# Substitutions in a minibinder against Immunity protein 63

The target is Immunity protein 63 from Nocardia.

Target sequence: MRAMRSRDEVTHRIDEVFAGSQPLTEDELAPPSIEAPYVIAHFHGRSRADIDRSSFLPSLHMEDFAYMTAGAVEYYLPAVLKLMLIPPYDFELWIHLSGFLGSARRDDETTLRGLRPAQHAAIADWLELLSREIDEGIGFERKDAVKLARLYRRLANAAA

Starting binder sequence: GIMTRREFILKLIEIAKDAKAKYQALAAANGGEPEPEAYKELDEEVARRVAPLIKQFLSQNPEDKGDAFITFLQKQIKKGRILEFVVQLNV

Folding the sequences together gives this model.
């Protein structure tokens, strides 16, 4: 039986399951690619605590996640998940973030599929919270959050 | 050269800034909200600028054909709602 989680419970769980050291070297951020210099330029030297609405531009910086190492994704993702929970809700962020999270549907996606079951479950809880808390608007439909929640719930259960 | 995703986004941002300024001017001239026909004309203008940009990007980056943001933009163009989205961008 799964109880609905409050915003505070979801946030606490994200912090708990994503806890870890900072991956701050350039090599820990992005493998070589055309996009790697941009990932490094923005994220090198930046702790996840420094990610906020004034410094994080969803259309530019959320796409950097597609080129990050698994360790960098694991380090920075919880900050972006929490950023999405801060009203007024940023639908530009949602579009890019949900697109990134949806890439886990691909069999060859190793960063998101490589997260631990508890991390997948925390993302599912977060998606369920969004589907309850955010009114629909351009770029956000509750059914999309629900579909992604089911994906992450399935990933959390697949290791069992 | 080949248009990168970053270059695509930066060009989209320039279109959005221009569209926001035009939206605000139309709204001011009409007591806070553009007339429906003026709004539709601006939406169509934005679509005429964004659609070719998407086409160029995808022709040079075919692996991005299923990208969620690009797909979202194409959907809003088809629905006549691209202006509604771009005026909400926080840029």
């Amino acid at each position: 039986m799964r109880a609905m989680r409050s915003r505070d419970e979801v946030t606490h769980r994200i912090d708990e399951v994503f806890a870890g050291s900072q991956p701050l070297t350039e090599d820990e951020l992005a493998p070589p690619s055309i996009e790697a210099p941009y990932v490094i330029a923005h994220f090198h030297g930046r702790s996840r605590a420094d990610i906020d609405r004034s410094s994080f531009l969803p259309s530019l910086h959320m796409e950097d996640f597609a080129y990050m190492t698994a360790g960098a994704v694991e380090y920075y993702l919880p900050a972006v998940l929490k950023l999405m929970l801060i009203p007024p809700y940023d639908f530009e962020l949602w579009i890019h973030l949900s697109g990134f999270l949806g890439s886990a549907r691909r069999d060859d996606e190793t960063t998101l599929r490589g997260l631990r079951p508890a991390q997948h479950a925390a993302i599912a809880d977060w998606l369920e919270l969004l589907s309850r808390e955010i009114d629909e608007g351009i770029g956000f439909e509750r059914k999309d959050a629900v579909k992604l929640a089911r994906l992450y719930r399935r990933l959390a259960n697949a290791a069992a | 050269g080949i248009m990168t995703r970053r270059e695509f986004i930066l060009k989209l941002i320039e279109i959005a800034k221009d569209a926001k300024a035009k939206y605000q001017a139309l709204a001011a001239a009409n007591g806070g909200e553009p007339e429906p026909e003026a709004y539709k004309e601006l939406d169509e203008e934005v679509a005429r600028r964004v659609a070719p940009l998407i086409k160029q990007f995808l022709s040079q980056n075919p692996e991005d054909k299923g990208d969620a943001f690009i797909t979202f933009l194409q959907k809003q163009i088809k629905k006549g709602r691209i202006l509604e989205f771009v005026v909400q961008l926080n840029v």

All structures and binding changes here are computed predictions, not measurements.

## Trial 1: Asp64Arg

The binder's Asp64 lies in a loop, with no steady target contact. What does arginine do here?

The variant is predicted to bind much more tightly and becomes the running best. Arg64 forms a salt bridge with target Glu63 and a hydrogen bond to target Tyr67, so a long, positive side chain probably suits this acidic spot. Binder Arg5 also gains a hydrogen bond to target His96, and binder Arg81 settles against target Ile138.

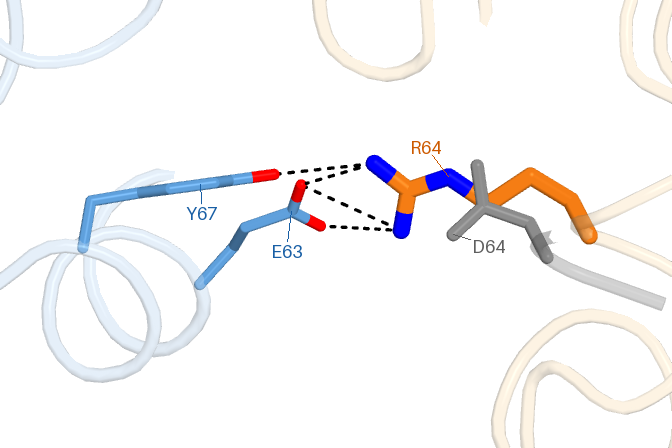
Asp64Arg, with the old side chain gray, the new one orange, and target Glu63 and Tyr67 blue. Dashes in these pictures mark polar contacts in a single prediction; the discussion ignores those that don't recur across predictions.

## Trial 2: Lys75Asn

Lys75, in the binder's third helix, only grazes target Glu141. Does changing it to asparagine matter?

The substitution is predicted to destabilize the complex and is dropped. Asn75 makes no lasting contact, and a loose attraction between opposite charges may have been lost.

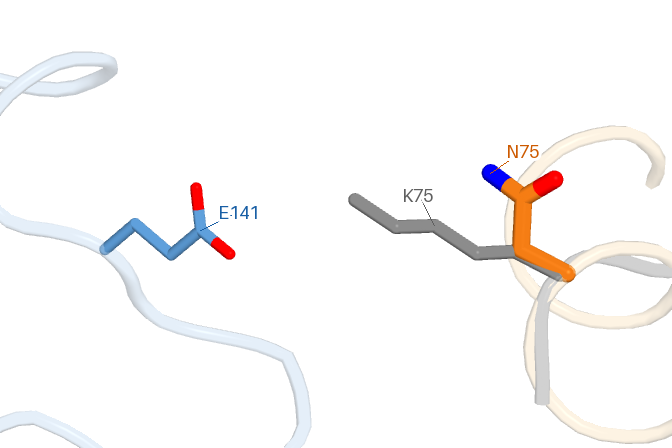
Lys75Asn, shown with target Glu141.

## Trial 3: Glu84Lys

Glu84, in the binder's fourth helix, rests against target Ile138. What follows from reversing its charge?

This design is predicted to bind more weakly, so Glu84 stays. Lysine only brushes Ile138, which suggests poorer packing, though charge may also matter.

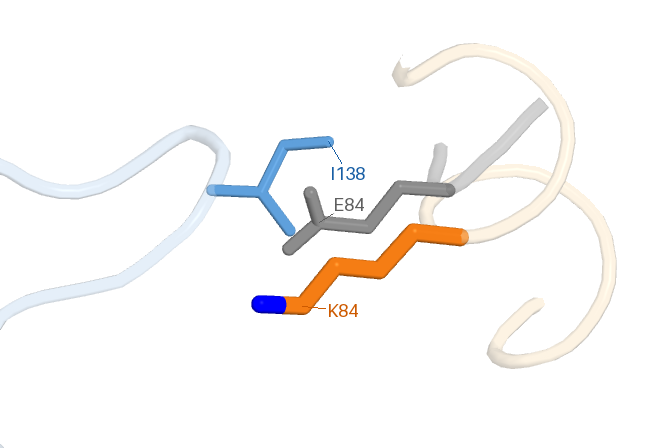
Glu84Lys, shown with target Ile138.

## Trial 4: Arg6Leu

Arg6, in the binder's first helix, lies against target Tyr38 and Leu60. How does leucine fare there?

It is predicted to destabilize the complex greatly, and arginine is retained. Leu6 reaches Tyr38 but not Leu60, so arginine's length, and perhaps its charge, appears useful.

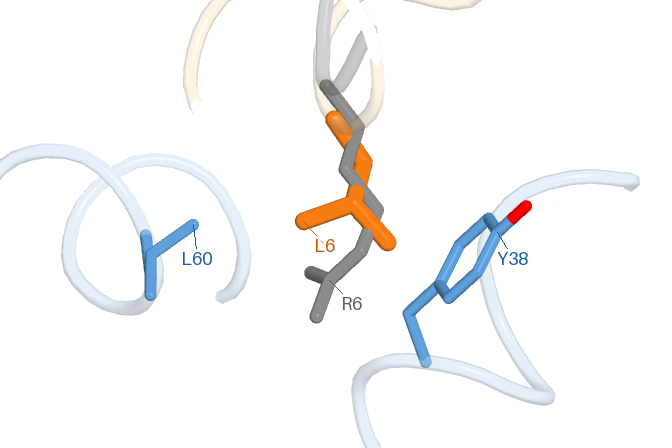
Arg6Leu, with target Tyr38 and Leu60.

## Trial 5: Arg6Leu, Leu10Ile and Glu84Val

In the binder, Arg6 touches target Tyr38 and Leu60, its helix neighbor Leu10 also meets Leu60, and Glu84 meets target Ile138. What do three branched, nonpolar replacements do?

The variant is predicted to bind far more weakly and is set aside. It cannot be placed reliably on the target, so contacts offer no explanation. Arg6Leu, costly alone, plausibly contributes.

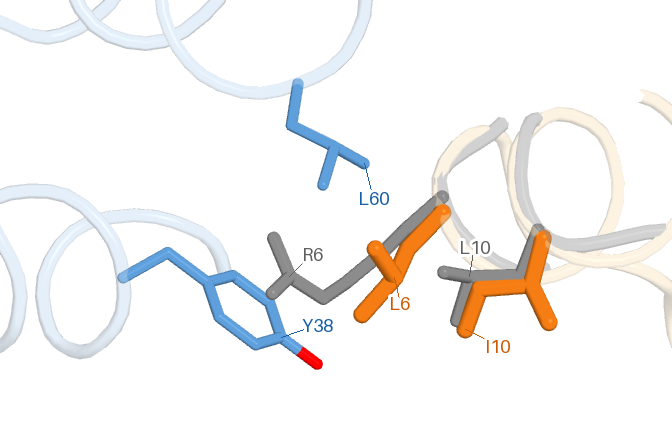
Arg6Leu and Leu10Ile, overlaid on the earlier design's pose, with target Tyr38 and Leu60.

## Trial 6: Phe69Thr, Arg81Trp and Leu89Arg

The binder's Phe69 (third helix) covers target Ile95 and His96, its Arg81 (fourth helix) meets target Ile138, and its Leu89 (a loop) meets target Glu92. What if all three change?

Together they are predicted to destabilize the complex greatly, and none is kept. Thr69 hydrogen-bonds to His96, Trp81 still meets Ile138, and Arg89 forms a salt bridge with Glu92. However, binder Arg5 and Arg64 lose their hydrogen bonds to target His96 and Tyr67, and binder Gln76 loses its packing against Ile138. The new polar contacts may not repay these losses, but no single substitution can be blamed.

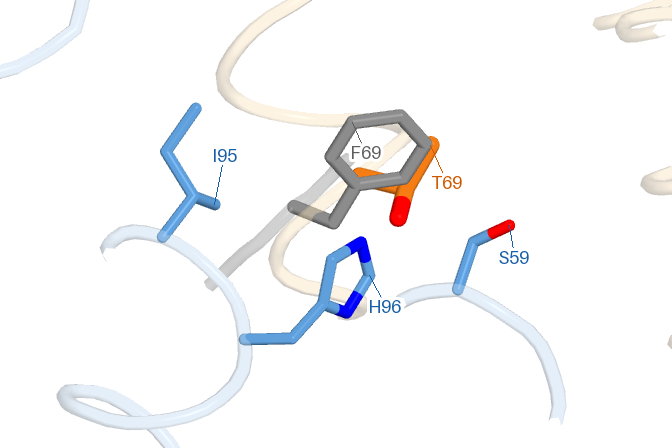
Phe69Thr, with target Ser59, Ile95 and His96.

## Trial 7: Arg81Lys

Binder Arg81 leans on target Ile138. What happens with lysine, which carries the same charge?

The design is predicted to bind more weakly, so Arg81 remains. Lys81 scarcely reaches Ile138, hinting that arginine's longer, flat-tipped shape matters here.

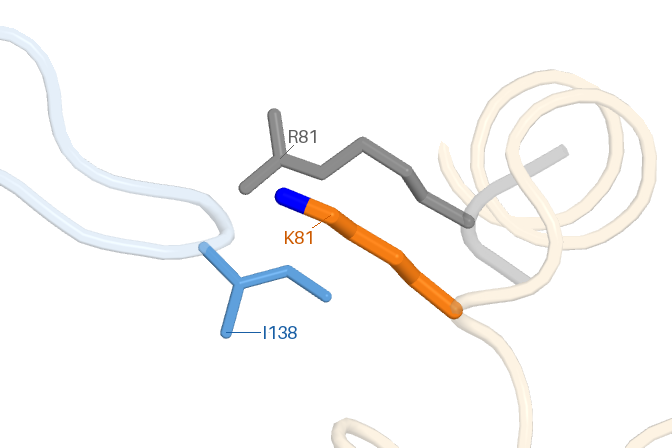
Arg81Lys, shown with target Ile138.

## Trial 8: Phe85Ala

Phe85, in the binder's fourth helix, contacts target Ile95 and Ile138. What does removing its ring do?

The substitution is predicted to stabilize the complex and joins the running best. Ala85 only skims target Phe91 and Ile138, and binder Gln76 and Arg81 lose their packing against Ile138. In exchange, binder Phe72 and Gln88 reach Phe91, and binder Asn90 gains a backbone hydrogen bond with target Glu92. The bulky ring may have kept these neighbors from settling in.

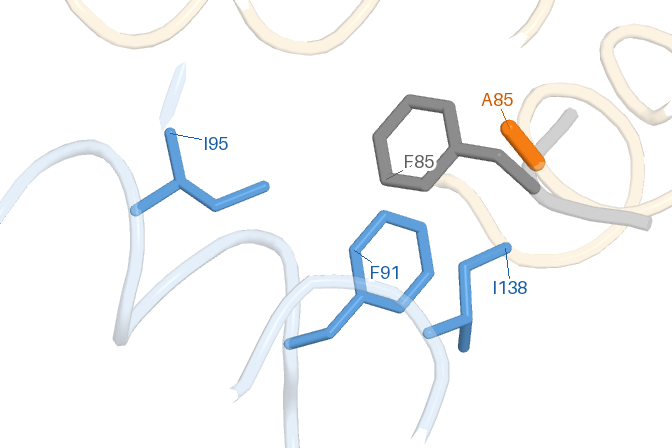
Phe85Ala, with target Phe91, Ile95 and Ile138.

## Trial 9: Phe69Tyr

Binder Phe69 sits against target Ile95 and His96. How does adding a hydroxyl affect the design?

With tyrosine it is predicted to bind more weakly, and Phe69 stays. Both contacts persist, and binder Gln76 regains target Ile138, so the contacts do not explain the result. Partly burying a polar hydroxyl may carry a cost.

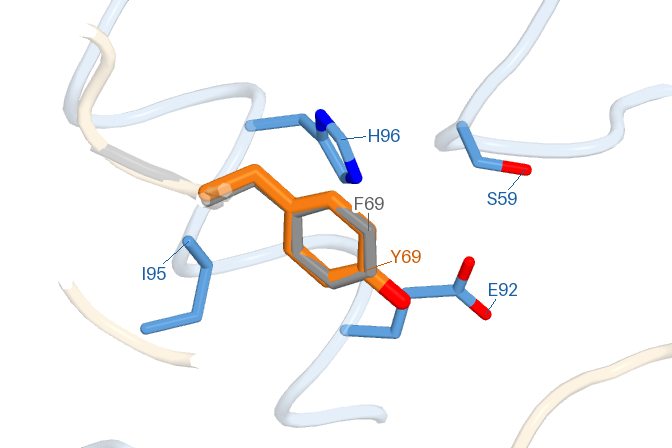
Phe69Tyr, with target Ser59, Glu92, Ile95 and His96.

## Trial 10: Ala68Leu, Gln76Met and Leu89Met

On the binder's third helix, Ala68 grazes target Ile95 and Gly99, and Gln76 grazes target Ile138. Binder Leu89 rests on target Glu92. What comes of a leucine and two methionines?

The combination is predicted to bind more tightly and becomes the running best. Leu68 lightly touches target Ile95, Ser98 and Gly99, Met76 packs against Ile138, and Met89 spans target Phe91 and Glu92. Broader nonpolar contact probably outweighs the lost hydrogen bond between binder Arg64 and target Tyr67, though each substitution's share is unknown.

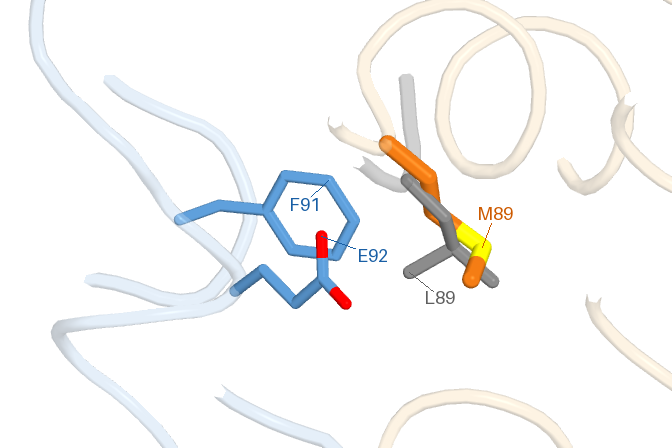
Leu89Met, with target Phe91 and Glu92.

## Trial 11: Gln88Ile

Gln88, in the binder's fourth helix, touches target Phe91 and Ile138. How does isoleucine compare?

It is predicted to destabilize the complex and is not adopted. Ile88 keeps both partners, but binder Phe72 and Met89 lose their packing against Phe91. Its branched shape may disturb that cluster.

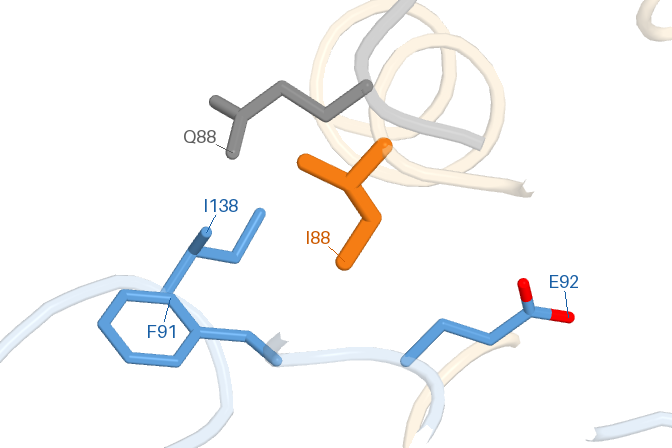
Gln88Ile, with target Phe91, Glu92 and Ile138.

## Trial 12: Arg5Gln, Ile9Phe and Gln88Ile

On the binder's first helix, Arg5 forms a salt bridge with target Glu63 and hydrogen bonds to target His96 and the Ser59 backbone, while Ile9 meets target Ser59 and Leu60. What if both change along with binder Gln88, which touches target Phe91 and Ile138?

The variant is predicted to bind about as tightly, leaving the running best unchanged. Gln5 makes backbone-mediated hydrogen bonds with target Glu35 and Glu63 and touches target Tyr67. Phe9 meets Ser59, Glu63 and His96, and Ile88 adds target Glu92. Gains along the first helix may offset the lost salt bridge and the packing lost by binder Phe72, Glu84 and Met89.

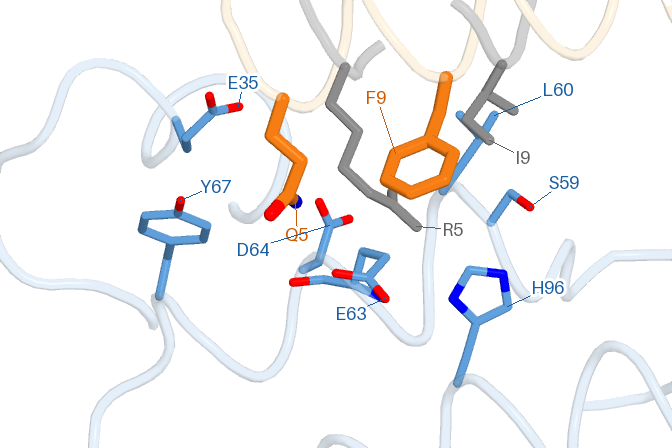
Arg5Gln and Ile9Phe, with target Glu35, Ser59, Leu60, Glu63, Asp64, Tyr67 and His96.

## Trial 13: Phe69Tyr

Binder Phe69 still meets target Ile95 and His96. What does tyrosine do now that the binder carries Leu68, Met76 and Met89?

Again the variant is predicted to bind more weakly and is dropped. Tyr69 keeps both partners and adds target Glu92, but binder Asn90 loses its hydrogen bonds with target Asp90 and Glu92. The hydroxyl may fit poorly in either setting.

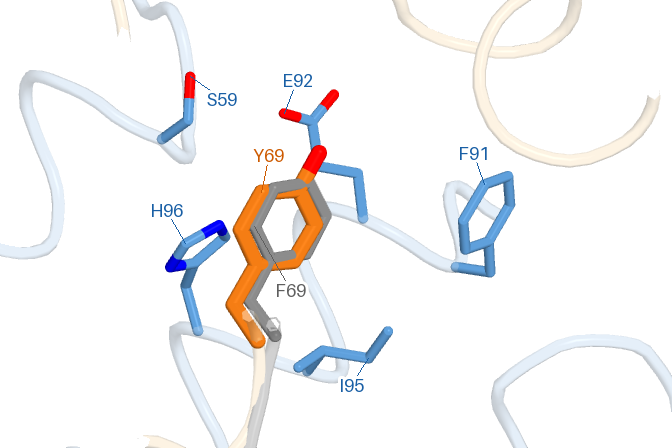
Phe69Tyr, with target Ser59, Phe91, Glu92, Ile95 and His96.

## Trial 14: Leu68Phe

Binder Leu68 skims target Ile95, Ser98 and Gly99. What does an aromatic ring change?

Phenylalanine is predicted to destabilize the complex, so leucine stays. The ring lies against target Gly99 and Arg106. These firmer contacts do not explain the loss, although the ring may be too bulky here.

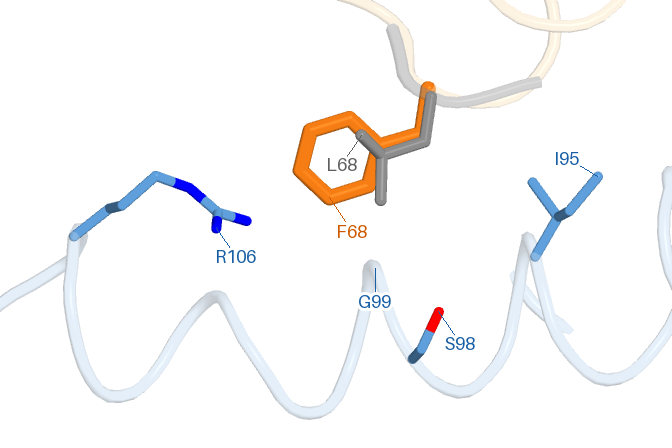
Leu68Phe, with target Ile95, Ser98, Gly99 and Arg106.

## Trial 15: Phe69Leu, Glu84Gln and Met89His

The binder's Phe69 touches target Ile95 and His96, its Glu84 target Ile138, and its Met89 target Phe91 and Glu92. How does replacing all three turn out?

The design is predicted to bind much more weakly and is discarded. Leu69 and Gln84 keep their partners, but His89 only brushes Glu92. The binder shifts: its Arg6 and Lys75 gain salt bridges with target Glu35 and Glu141, while its Arg5, Ile9 and Arg64 lose contacts with target Ser59, Leu60 and Glu63, respectively. That rearrangement may be the cause, but it cannot be traced to one substitution.

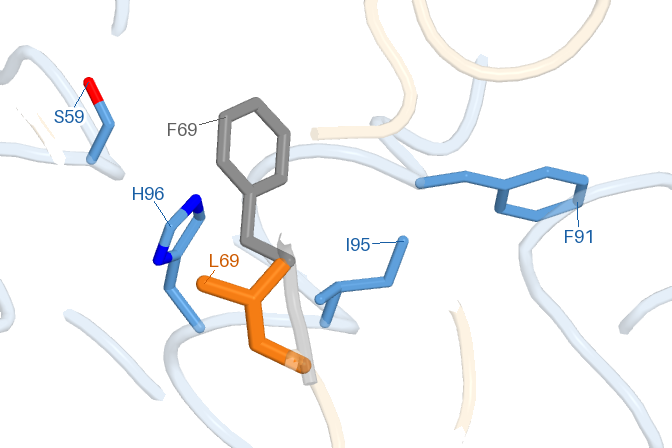
Phe69Leu, with target Ser59, Phe91, Ile95 and His96.

## The resulting design

The best design overall comes from trial 10 and carries Asp64Arg, Ala68Leu, Gln76Met, Phe85Ala and Leu89Met. It is predicted to bind much more tightly than the start.

Final sequence: GIMTRREFILKLIEIAKDAKAKYQALAAANGGEPEPEAYKELDEEVARRVAPLIKQFLSQNPERKGDLFITFLQKMIKKGRILEAVVQMNV

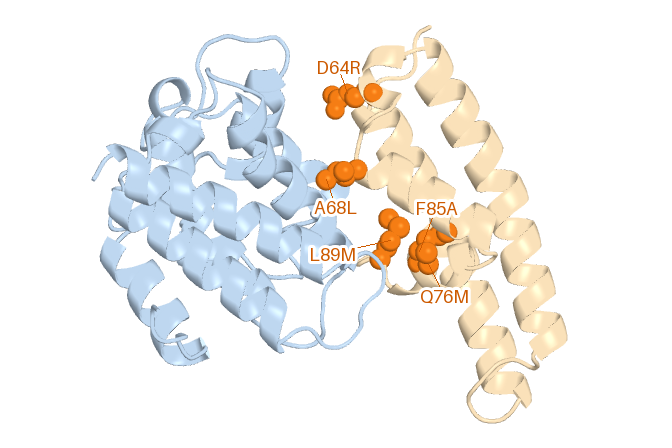
The final complex, with the target pale blue, the binder pale orange, and side chains that differ from the start as orange spheres.

## What this target wants from a binder

Around target Glu63, the predictions favor positive charge from binder Arg64. Binder Arg5 pairs there too, though it is replaceable in one combination. They also favor the long Arg6 against target Tyr38, with nonpolar binder Ile9, Leu10 and Ile13 covering target Leu60.

Over target Phe91, Ile95, His96 and Ile138, the favored binder places aromatic Phe69 and Phe72 and keeps position 85 small. Leu68, Met76 and Met89 are favored as a group. Binder Glu84 and Gln88 add packing, and Asn90 supplies hydrogen bonds to target Asp90 and Glu92.

The predictions argue against binder Leu6, Phe68, Tyr69, Asn75, Lys81, Lys84 and, on its own, Ile88. They seem to reward side chains that preserve their neighbors' contacts over those that merely add bulk or nonpolar surface.